The target is a bacterial toxin.

Target sequence: MPIYKFTAKAQQDLTRIIHYTVEMWGQVQATTYIDGLESRAESLAQTPKIAKPCPDIYTGLRCFPYENHLLYFMEAPHGITIVRVLHEGMNPALHLEDAQNYKSKG

Starting nanobody binder, numbered sequentially along the chain: QVQLVESGGGLVQAGGSLRLSCAASGSTSIIKSTGWYRQAPGKQRDFLAVISREGSTDYADSVKGRFTISRDNAKNTAYLQMNSLKVEDTAVYYCAASLLRIIGWAYWGQGTQVTVSS

Modelled complex:
């Protein structure tokens, strides 16, 4: 069964999103938001090709929206690996530098 | 923010038992799972046990049958019951909390010392 994983950088993104959502909207909203995000990641692991390719950033990258964020991920033998979770208003090229290093540390 | 505080450590003779507590405070509703780790001097931190919010558990093979993880949701506290303790169990014991369904530890306690004498 295909599974989803998060890189260390993506986990930091999620932690920041959780903390911000708790601060602005409370624990219930943060739990709901992150549960939905993980459910979206699980669905993408099953059918990754529904996500739009983002080759302008780097080869193999796909993105898919969830609420106010975009999930940036690569296909992998296990399913998918999410490399960043960025707010929809961010410039991905400025924030995906660390994700570009993902392969080189392999 | 979440804070984790371990308690219940101490000195115990081999064959004895201890129960460790991990009290969570702050935004505790965002915690998806709580785990226990230990670190002996000069060694890496080793996984021991994890319990999910729903009560599902998993254990390292080295402690199965001797250690039991549990939680009390009303007290926002997780427990590690350690039975049949051995000198090899001497370590600093840490609890950790994950905000995700998959394991990813965002918070750690300060640790509590467990010393098992022969």

Everything here is an in silico prediction, with structures and binding outcomes computed rather than measured.

## Mutant 1: I102G

Q: Would the binder's I102G mutant be preferred over its parent, the starting design, for engaging the target?

A: No, the parent is predicted to bind better. In the binder's CDR3 loop, I102 rests against Y4 and F6, aromatic residues on a target strand. With glycine there, no reliable binding arrangement emerges. Glycine has no side chain to cover those rings and makes a loop more flexible, and either effect could contribute. The starting design remains the parent.

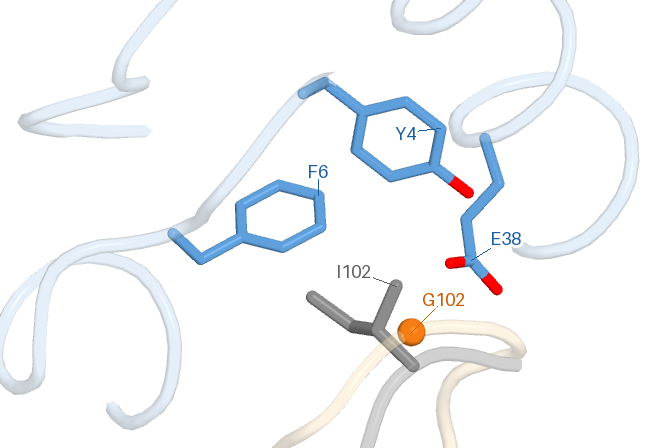
I102G beside target Y4, F6 and E38, with the old side chain in gray, the new one in orange and target residues in blue. Dashes in these pictures mark polar contacts in a single prediction; the discussion ignores those that don't recur across predictions.

## Mutant 2: G104L

Q: After G104L, is the binder expected to attach to the target better than before?

A: Yes, it is predicted to attach better. G104, also in CDR3, only grazes the target's Q11. Leucine packs against both Q11 and F6, so the gain probably comes from covering surface that glycine leaves open. This mutant becomes the parent.

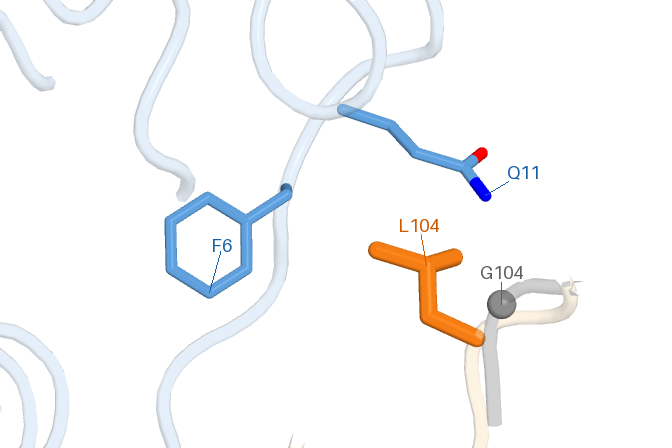
G104L with target residues F6 and Q11.

## Mutant 3: K32I

Q: Would K32I make predicted binding better or worse than the parent's?

A: Much worse, in the prediction. K32, in the binder's CDR1, forms a salt bridge with D35 on a target helix. Isoleucine offers that carboxylate neither a positive charge nor a hydrogen bond, and the mutant finds no dependable position on the target. The charge pair may help hold the binder in place. The parent keeps K32.

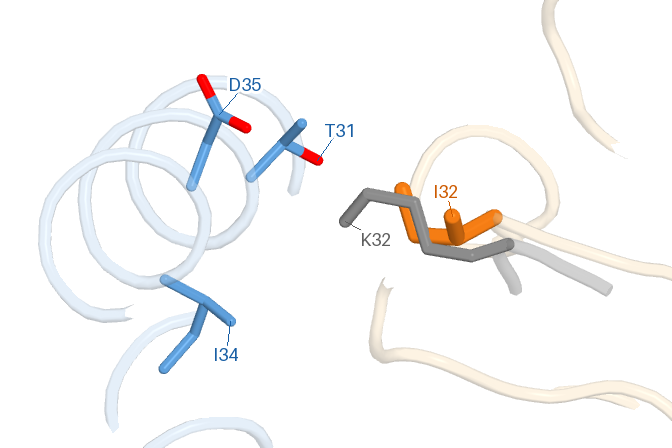
K32I with target residues T31, I34 and D35.

## Mutant 4: K32Y, L99N and A106Q

Q: Do K32Y, L99N and A106Q together cost us anything in predicted binding?

A: Yes, a great deal of predicted binding is lost. In the parent, K32 pairs with target D35, while in CDR3 L99 leans on target I18 and A106 brushes target Q11 and T15. The mutant cannot be placed with confidence. Tyrosine removes the charge, asparagine brings a polar group to a hydrophobic contact, and glutamine needs more room than alanine. Mutant 3 suggests that losing K32 could be enough, so the other substitutions cannot be judged. None is kept.

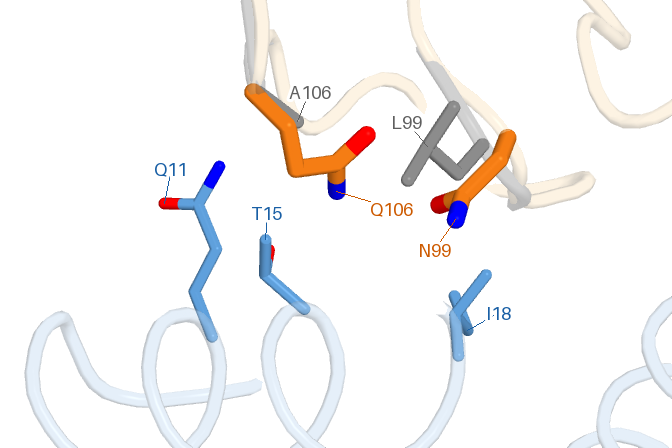
L99N and A106Q near target Q11, T15 and I18, with the mutant laid onto the parent's pose.

## Mutant 5: I102G with L104 present

Q: Should I102G be avoided in the parent that carries L104?

A: Yes, predicted binding drops sharply. Here I102 packs on target Y4 and F6, and its backbone hydrogen-bonds to target E38. Glycine could in principle keep a backbone bond, yet the modelled complex again becomes uncertain. The nearby L104 apparently cannot stand in for the missing side chain. I102 stays.

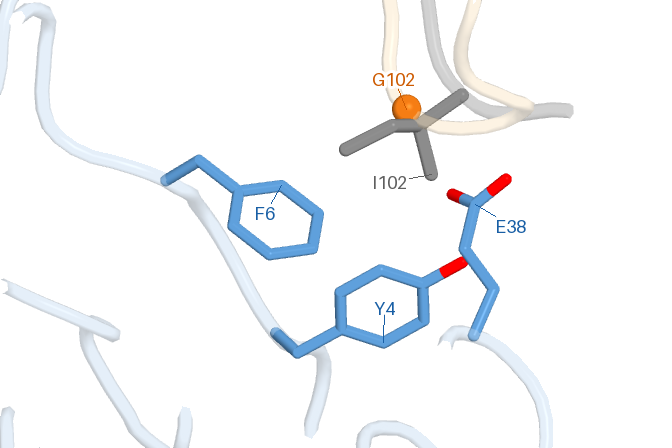
I102G with target residues Y4, F6 and E38.

## Mutant 6: S29L

Q: With S29L, is modelled binding tightened or loosened?

A: Tightened considerably, by the look of the prediction. S29, in CDR1, packs on target Q27 and hydrogen-bonds to it through both backbone and side chain. Leucine gives up the side-chain bond but retains the rest.

The binder also shifts. Its S27 and T28 gain hydrogen bonds to target Q27 and its I30 gains packing on target T31, while S27 and I30 stop packing on Q27 and L99 loses its packing on target I18. The loop may sit better this way, although these exchanges do not clearly explain so large a gain. L29 is carried forward.

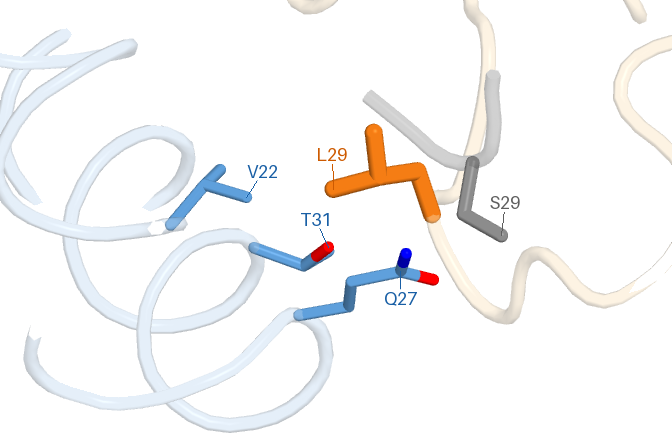
S29L with target residues V22, Q27 and T31.

## Mutant 7: L104F

Q: Would the L104F mutant be preferred over the parent for engaging the target?

A: No, the parent has the better predicted binding. L104 now packs on target Q11 and L14, whereas phenylalanine keeps only Q11. Elsewhere, binder S27 and T28 lose their hydrogen bonds to target Q27 and L100 loses its packing on target I34, though I30 and L99 pick up target I18. A flat, rigid ring may fit this spot less well than branched leucine, despite being hydrophobic too. L104 stays.

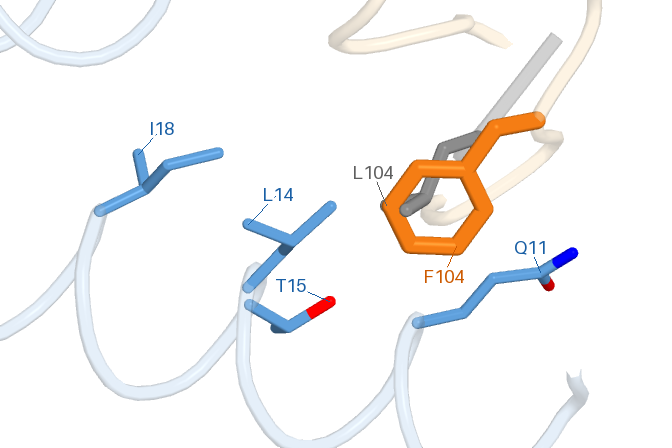
L104F with target residues Q11, L14, T15 and I18.

## Mutant 8: L100S

Q: After L100S, is the binder expected to attach better than before?

A: No, it is predicted to attach far less well. L100, in CDR3, packs against target I34 and E38. Serine makes only glancing contact with target L14 and E38, and the binder shifts, losing the hydrogen bonds from S27 and T28 to target Q27. Serine is probably too short and too polar to fill the space leucine occupies. The substitution is dropped.

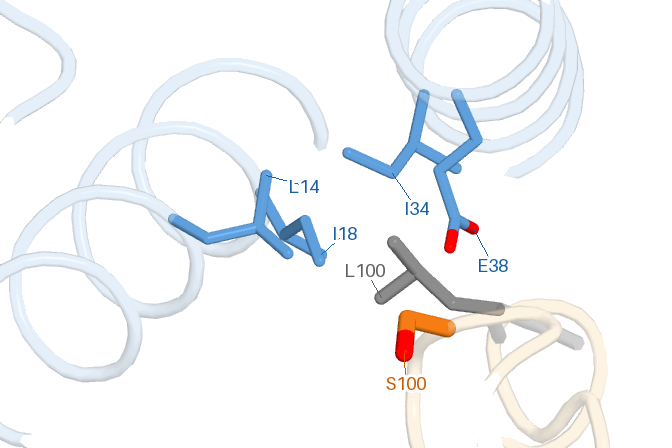
L100S with target residues L14, I18, I34 and E38.

## Mutant 9: D58E

Q: Would D58E make predicted binding better or worse than the parent's?

A: Neither; the prediction is about the same. Position 58 lies in the binder's CDR2, and neither aspartate nor glutamate makes lasting contact with the target. Lengthening a side chain away from the interface while keeping its charge would be expected to matter little. The parent is unchanged.

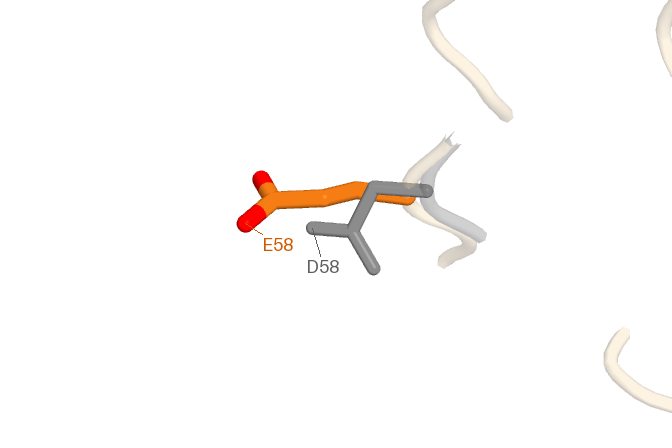
D58E, with no target residue near enough to draw.

## Mutant 10: K32N

Q: Does K32N cost us anything in predicted binding?

A: Yes, the predicted loss is large. Asparagine is polar but shorter than lysine and uncharged, and the salt bridge to target D35 gives way to no stable contact at all. The binder shifts, and its R53 pairs with D35 instead, while S27, T28 and L29 lose hydrogen bonds to target Q27. It seems that polarity alone is insufficient at position 32, and that a charge supplied from elsewhere does not make up for it. K32 is retained.

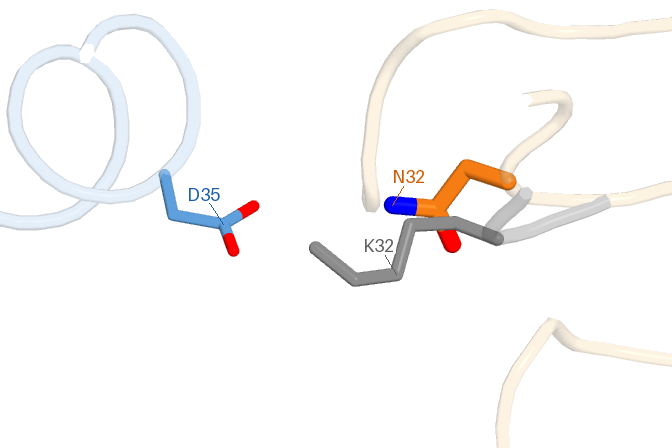
K32N with target residue D35.

## Mutant 11: T28V, S33Y and D58E

Q: Should the combination of T28V, S33Y and D58E be avoided?

A: Yes, predicted binding drops. T28, in CDR1, hydrogen-bonds to target Q27 through its backbone and side chain. Valine has a similar shape but no hydroxyl, and it hardly meets Q27. Position 33 in CDR1 and position 58 have no persistent target contact before or after. As the binder shifts, its S27 loses a hydrogen bond to Q27 and its L104 loses packing on target L14. T28V is a plausible cause, but it is not tested alone. The parent stands.

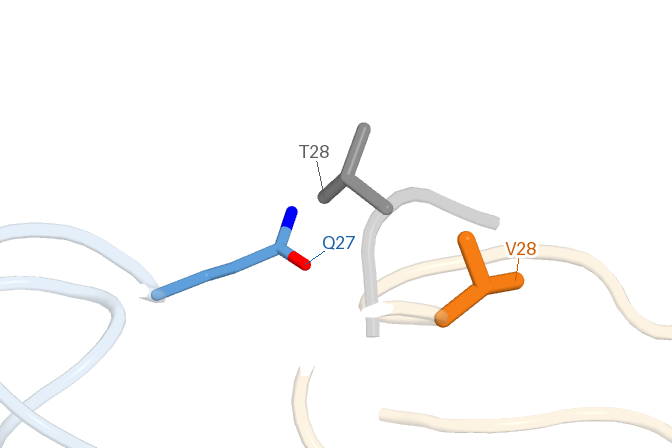
T28V beside target Q27, with the parent laid onto the mutant's pose.

## Mutant 12: I102T, L104W and Y107L

Q: With I102T, L104W and Y107L, is modelled binding tightened or loosened?

A: Greatly loosened, according to the prediction. All three positions lie in CDR3. Threonine at 102 keeps the packing on target Y4 and the backbone bond to E38 but loses F6. Tryptophan at 104 keeps target Q11 and L14, adding a hydrogen bond to Q11 and packing on I18. Leucine at 107 gives up tyrosine's packing on target I18 and H19, and neighboring A106 also loses its contacts with them.

The tryptophan's extra contacts do not rescue the combination, and the blame cannot be assigned to any single substitution. None is carried forward.

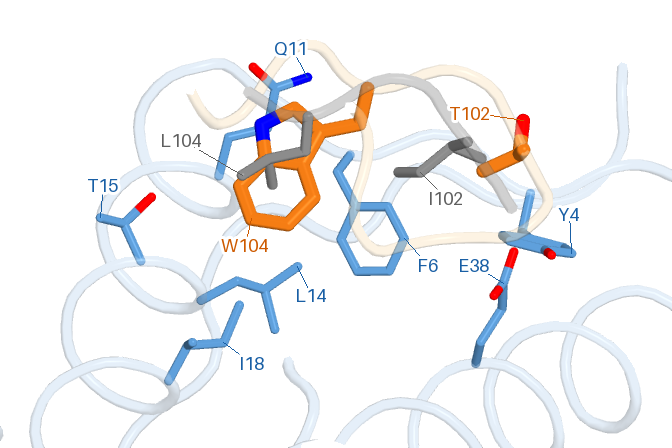
L104W and I102T with target residues Y4, F6, Q11, L14, T15, I18 and E38.

## Mutant 13: S33Y, D58E and L99F

Q: Would a mutant with S33Y, D58E and L99F be preferred over the parent for engaging the target?

A: Yes, it is predicted to bind better. The parent's L99 only skims target I18, I34 and D35. Phenylalanine packs on L14, T15, I18 and I34, a largely hydrophobic helical surface that plausibly suits a broad ring. The binder shifts, trading the hydrogen bonds from S27 and T28 to target Q27 for packing of S27 on target V22 and Q27, while I30 swaps target T31 for I18.

Y33 and E58 make no regular contact, and D58E alone is neutral. L99F is therefore the likeliest source of the gain, though no mutant isolates it. All three substitutions enter the new parent.

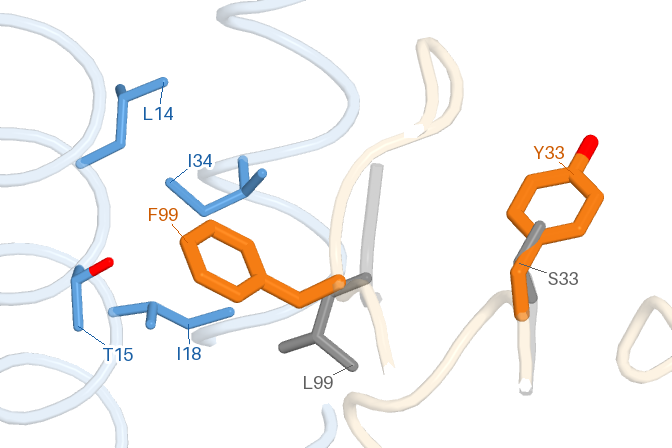
L99F and S33Y, with target residues L14, T15, I18 and I34.

## Mutant 14: L100D

Q: After L100D, is the binder expected to attach better than before?

A: No, its predicted attachment is much poorer. In this parent, L100 packs on target F6, L14 and E38. Aspartate forfeits that packing and puts a negative charge close to the negative E38. Binder I102 also loses its backbone bond to E38. Repulsion probably adds to the damage, but serine fares badly here without any charge, so lost hydrophobic bulk is the likely common cause. L100 stays.

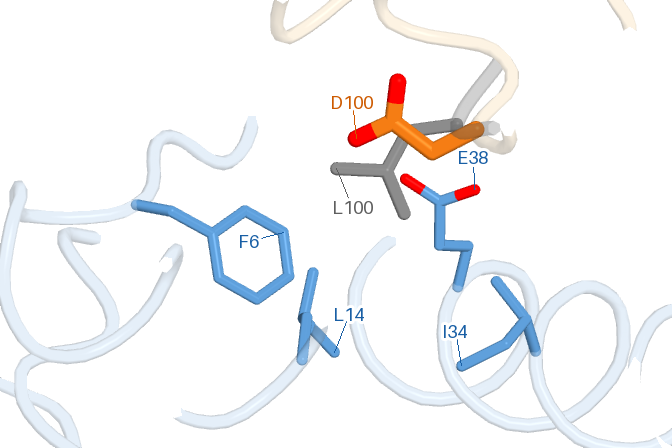
L100D with target residues F6, L14, I34 and E38.

## Mutant 15: K32R, F99L and I102W

Q: Would K32R, F99L and I102W together make predicted binding better or worse?

A: Far worse than the parent's, in the prediction. No trustworthy complex is obtained, so the new contacts are unknown. Arginine preserves the charge that pairs with target D35 but changes its shape. Leucine removes the ring lying on target L14, T15, I18 and I34, and tryptophan may crowd Y4 and F6. Since the three arrive together, this does not show whether arginine alone could replace lysine. The parent is kept.

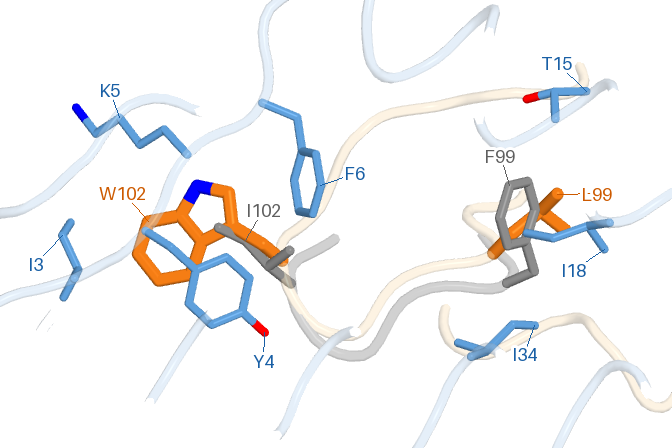
F99L and I102W with target residues I3, Y4, K5, F6, T15, I18 and I34.

## Mutant 16: L29V, K32G and F99I

Q: Do L29V, K32G and F99I cost us anything in predicted binding?

A: Yes, the computed cost is heavy, and the binder's placement is again unresolved. Each substitution shrinks a contacting side chain: L29 at target Q27, K32 at target D35, and F99 on the patch around target I18. Given the single substitutions at position 32, the missing salt bridge could suffice, leaving the effects of valine and isoleucine unknown. All three are discarded.

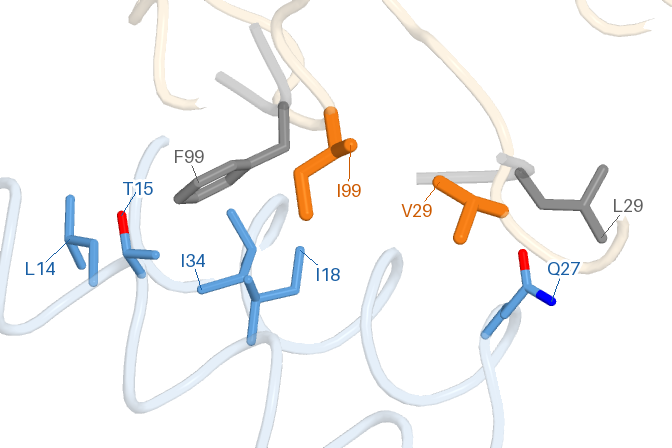
F99I and L29V near target L14, T15, I18, Q27 and I34, with the mutant laid onto the parent's pose.

## Mutant 17: I102G with F99 present

Q: Should I102G be avoided in the parent that carries F99?

A: Yes, predicted binding falls steeply. This time the mutant can be placed, and glycine makes only faint contact with target Y4 and F6, without isoleucine's backbone bond to E38. Binder L100 loses its packing on target L14, and R101 loses its packing on E38 and a hydrogen bond to the backbone of target D35. A new salt bridge from K32 to target E38 does not compensate. I102 appears to support its CDR3 neighbors as well as covering the aromatic strand, and it stays.

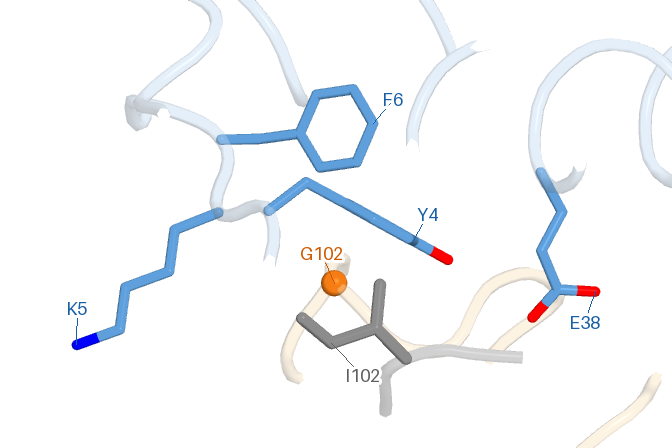
I102G with target residues Y4, K5, F6 and E38.

## The resulting design

The best design is mutant 13, which differs from the start by S29L, S33Y, D58E, L99F and G104L. It is predicted to bind far better than the starting nanobody, with a confidently modelled interface.

Final sequence: QVQLVESGGGLVQAGGSLRLSCAASGSTLIIKYTGWYRQAPGKQRDFLAVISREGSTEYADSVKGRFTISRDNAKNTAYLQMNSLKVEDTAVYYCAASFLRIILWAYWGQGTQVTVSS

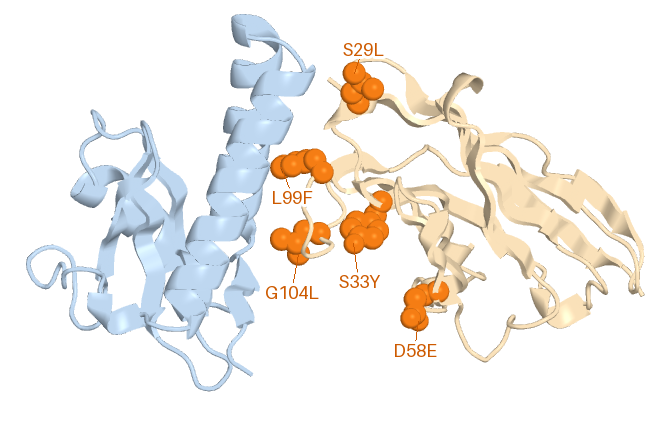
The final complex, with the target in pale blue, the binder in pale orange and the side chains that differ from the start as orange spheres.

## What this target wants

The predictions favor a CDR3 that lays well-fitted hydrophobic side chains across the target's strand and helices. L100 covers target F6, L14 and E38, I102 covers Y4 and F6, and L104 meets F6 and Q11. F99 spans target L14, T15, I18 and I34, though its benefit is seen only alongside other substitutions.

They also favor positive charge facing the target's acidic residues, above all binder K32 opposite D35. R101 pairs with target E42 and Y107 hydrogen-bonds to target H19, but neither is tested alone. In CDR1, leucine is preferred to serine at position 29, beside target Q27. Positions 33 and 58 make no steady contact and have no demonstrated benefit.

The predictions argue against uncharged residues at 32, small polar or acidic residues at 100, and glycine at 102. Added bulk appears to help only where it fits: at 104, leucine is favored over both glycine and phenylalanine.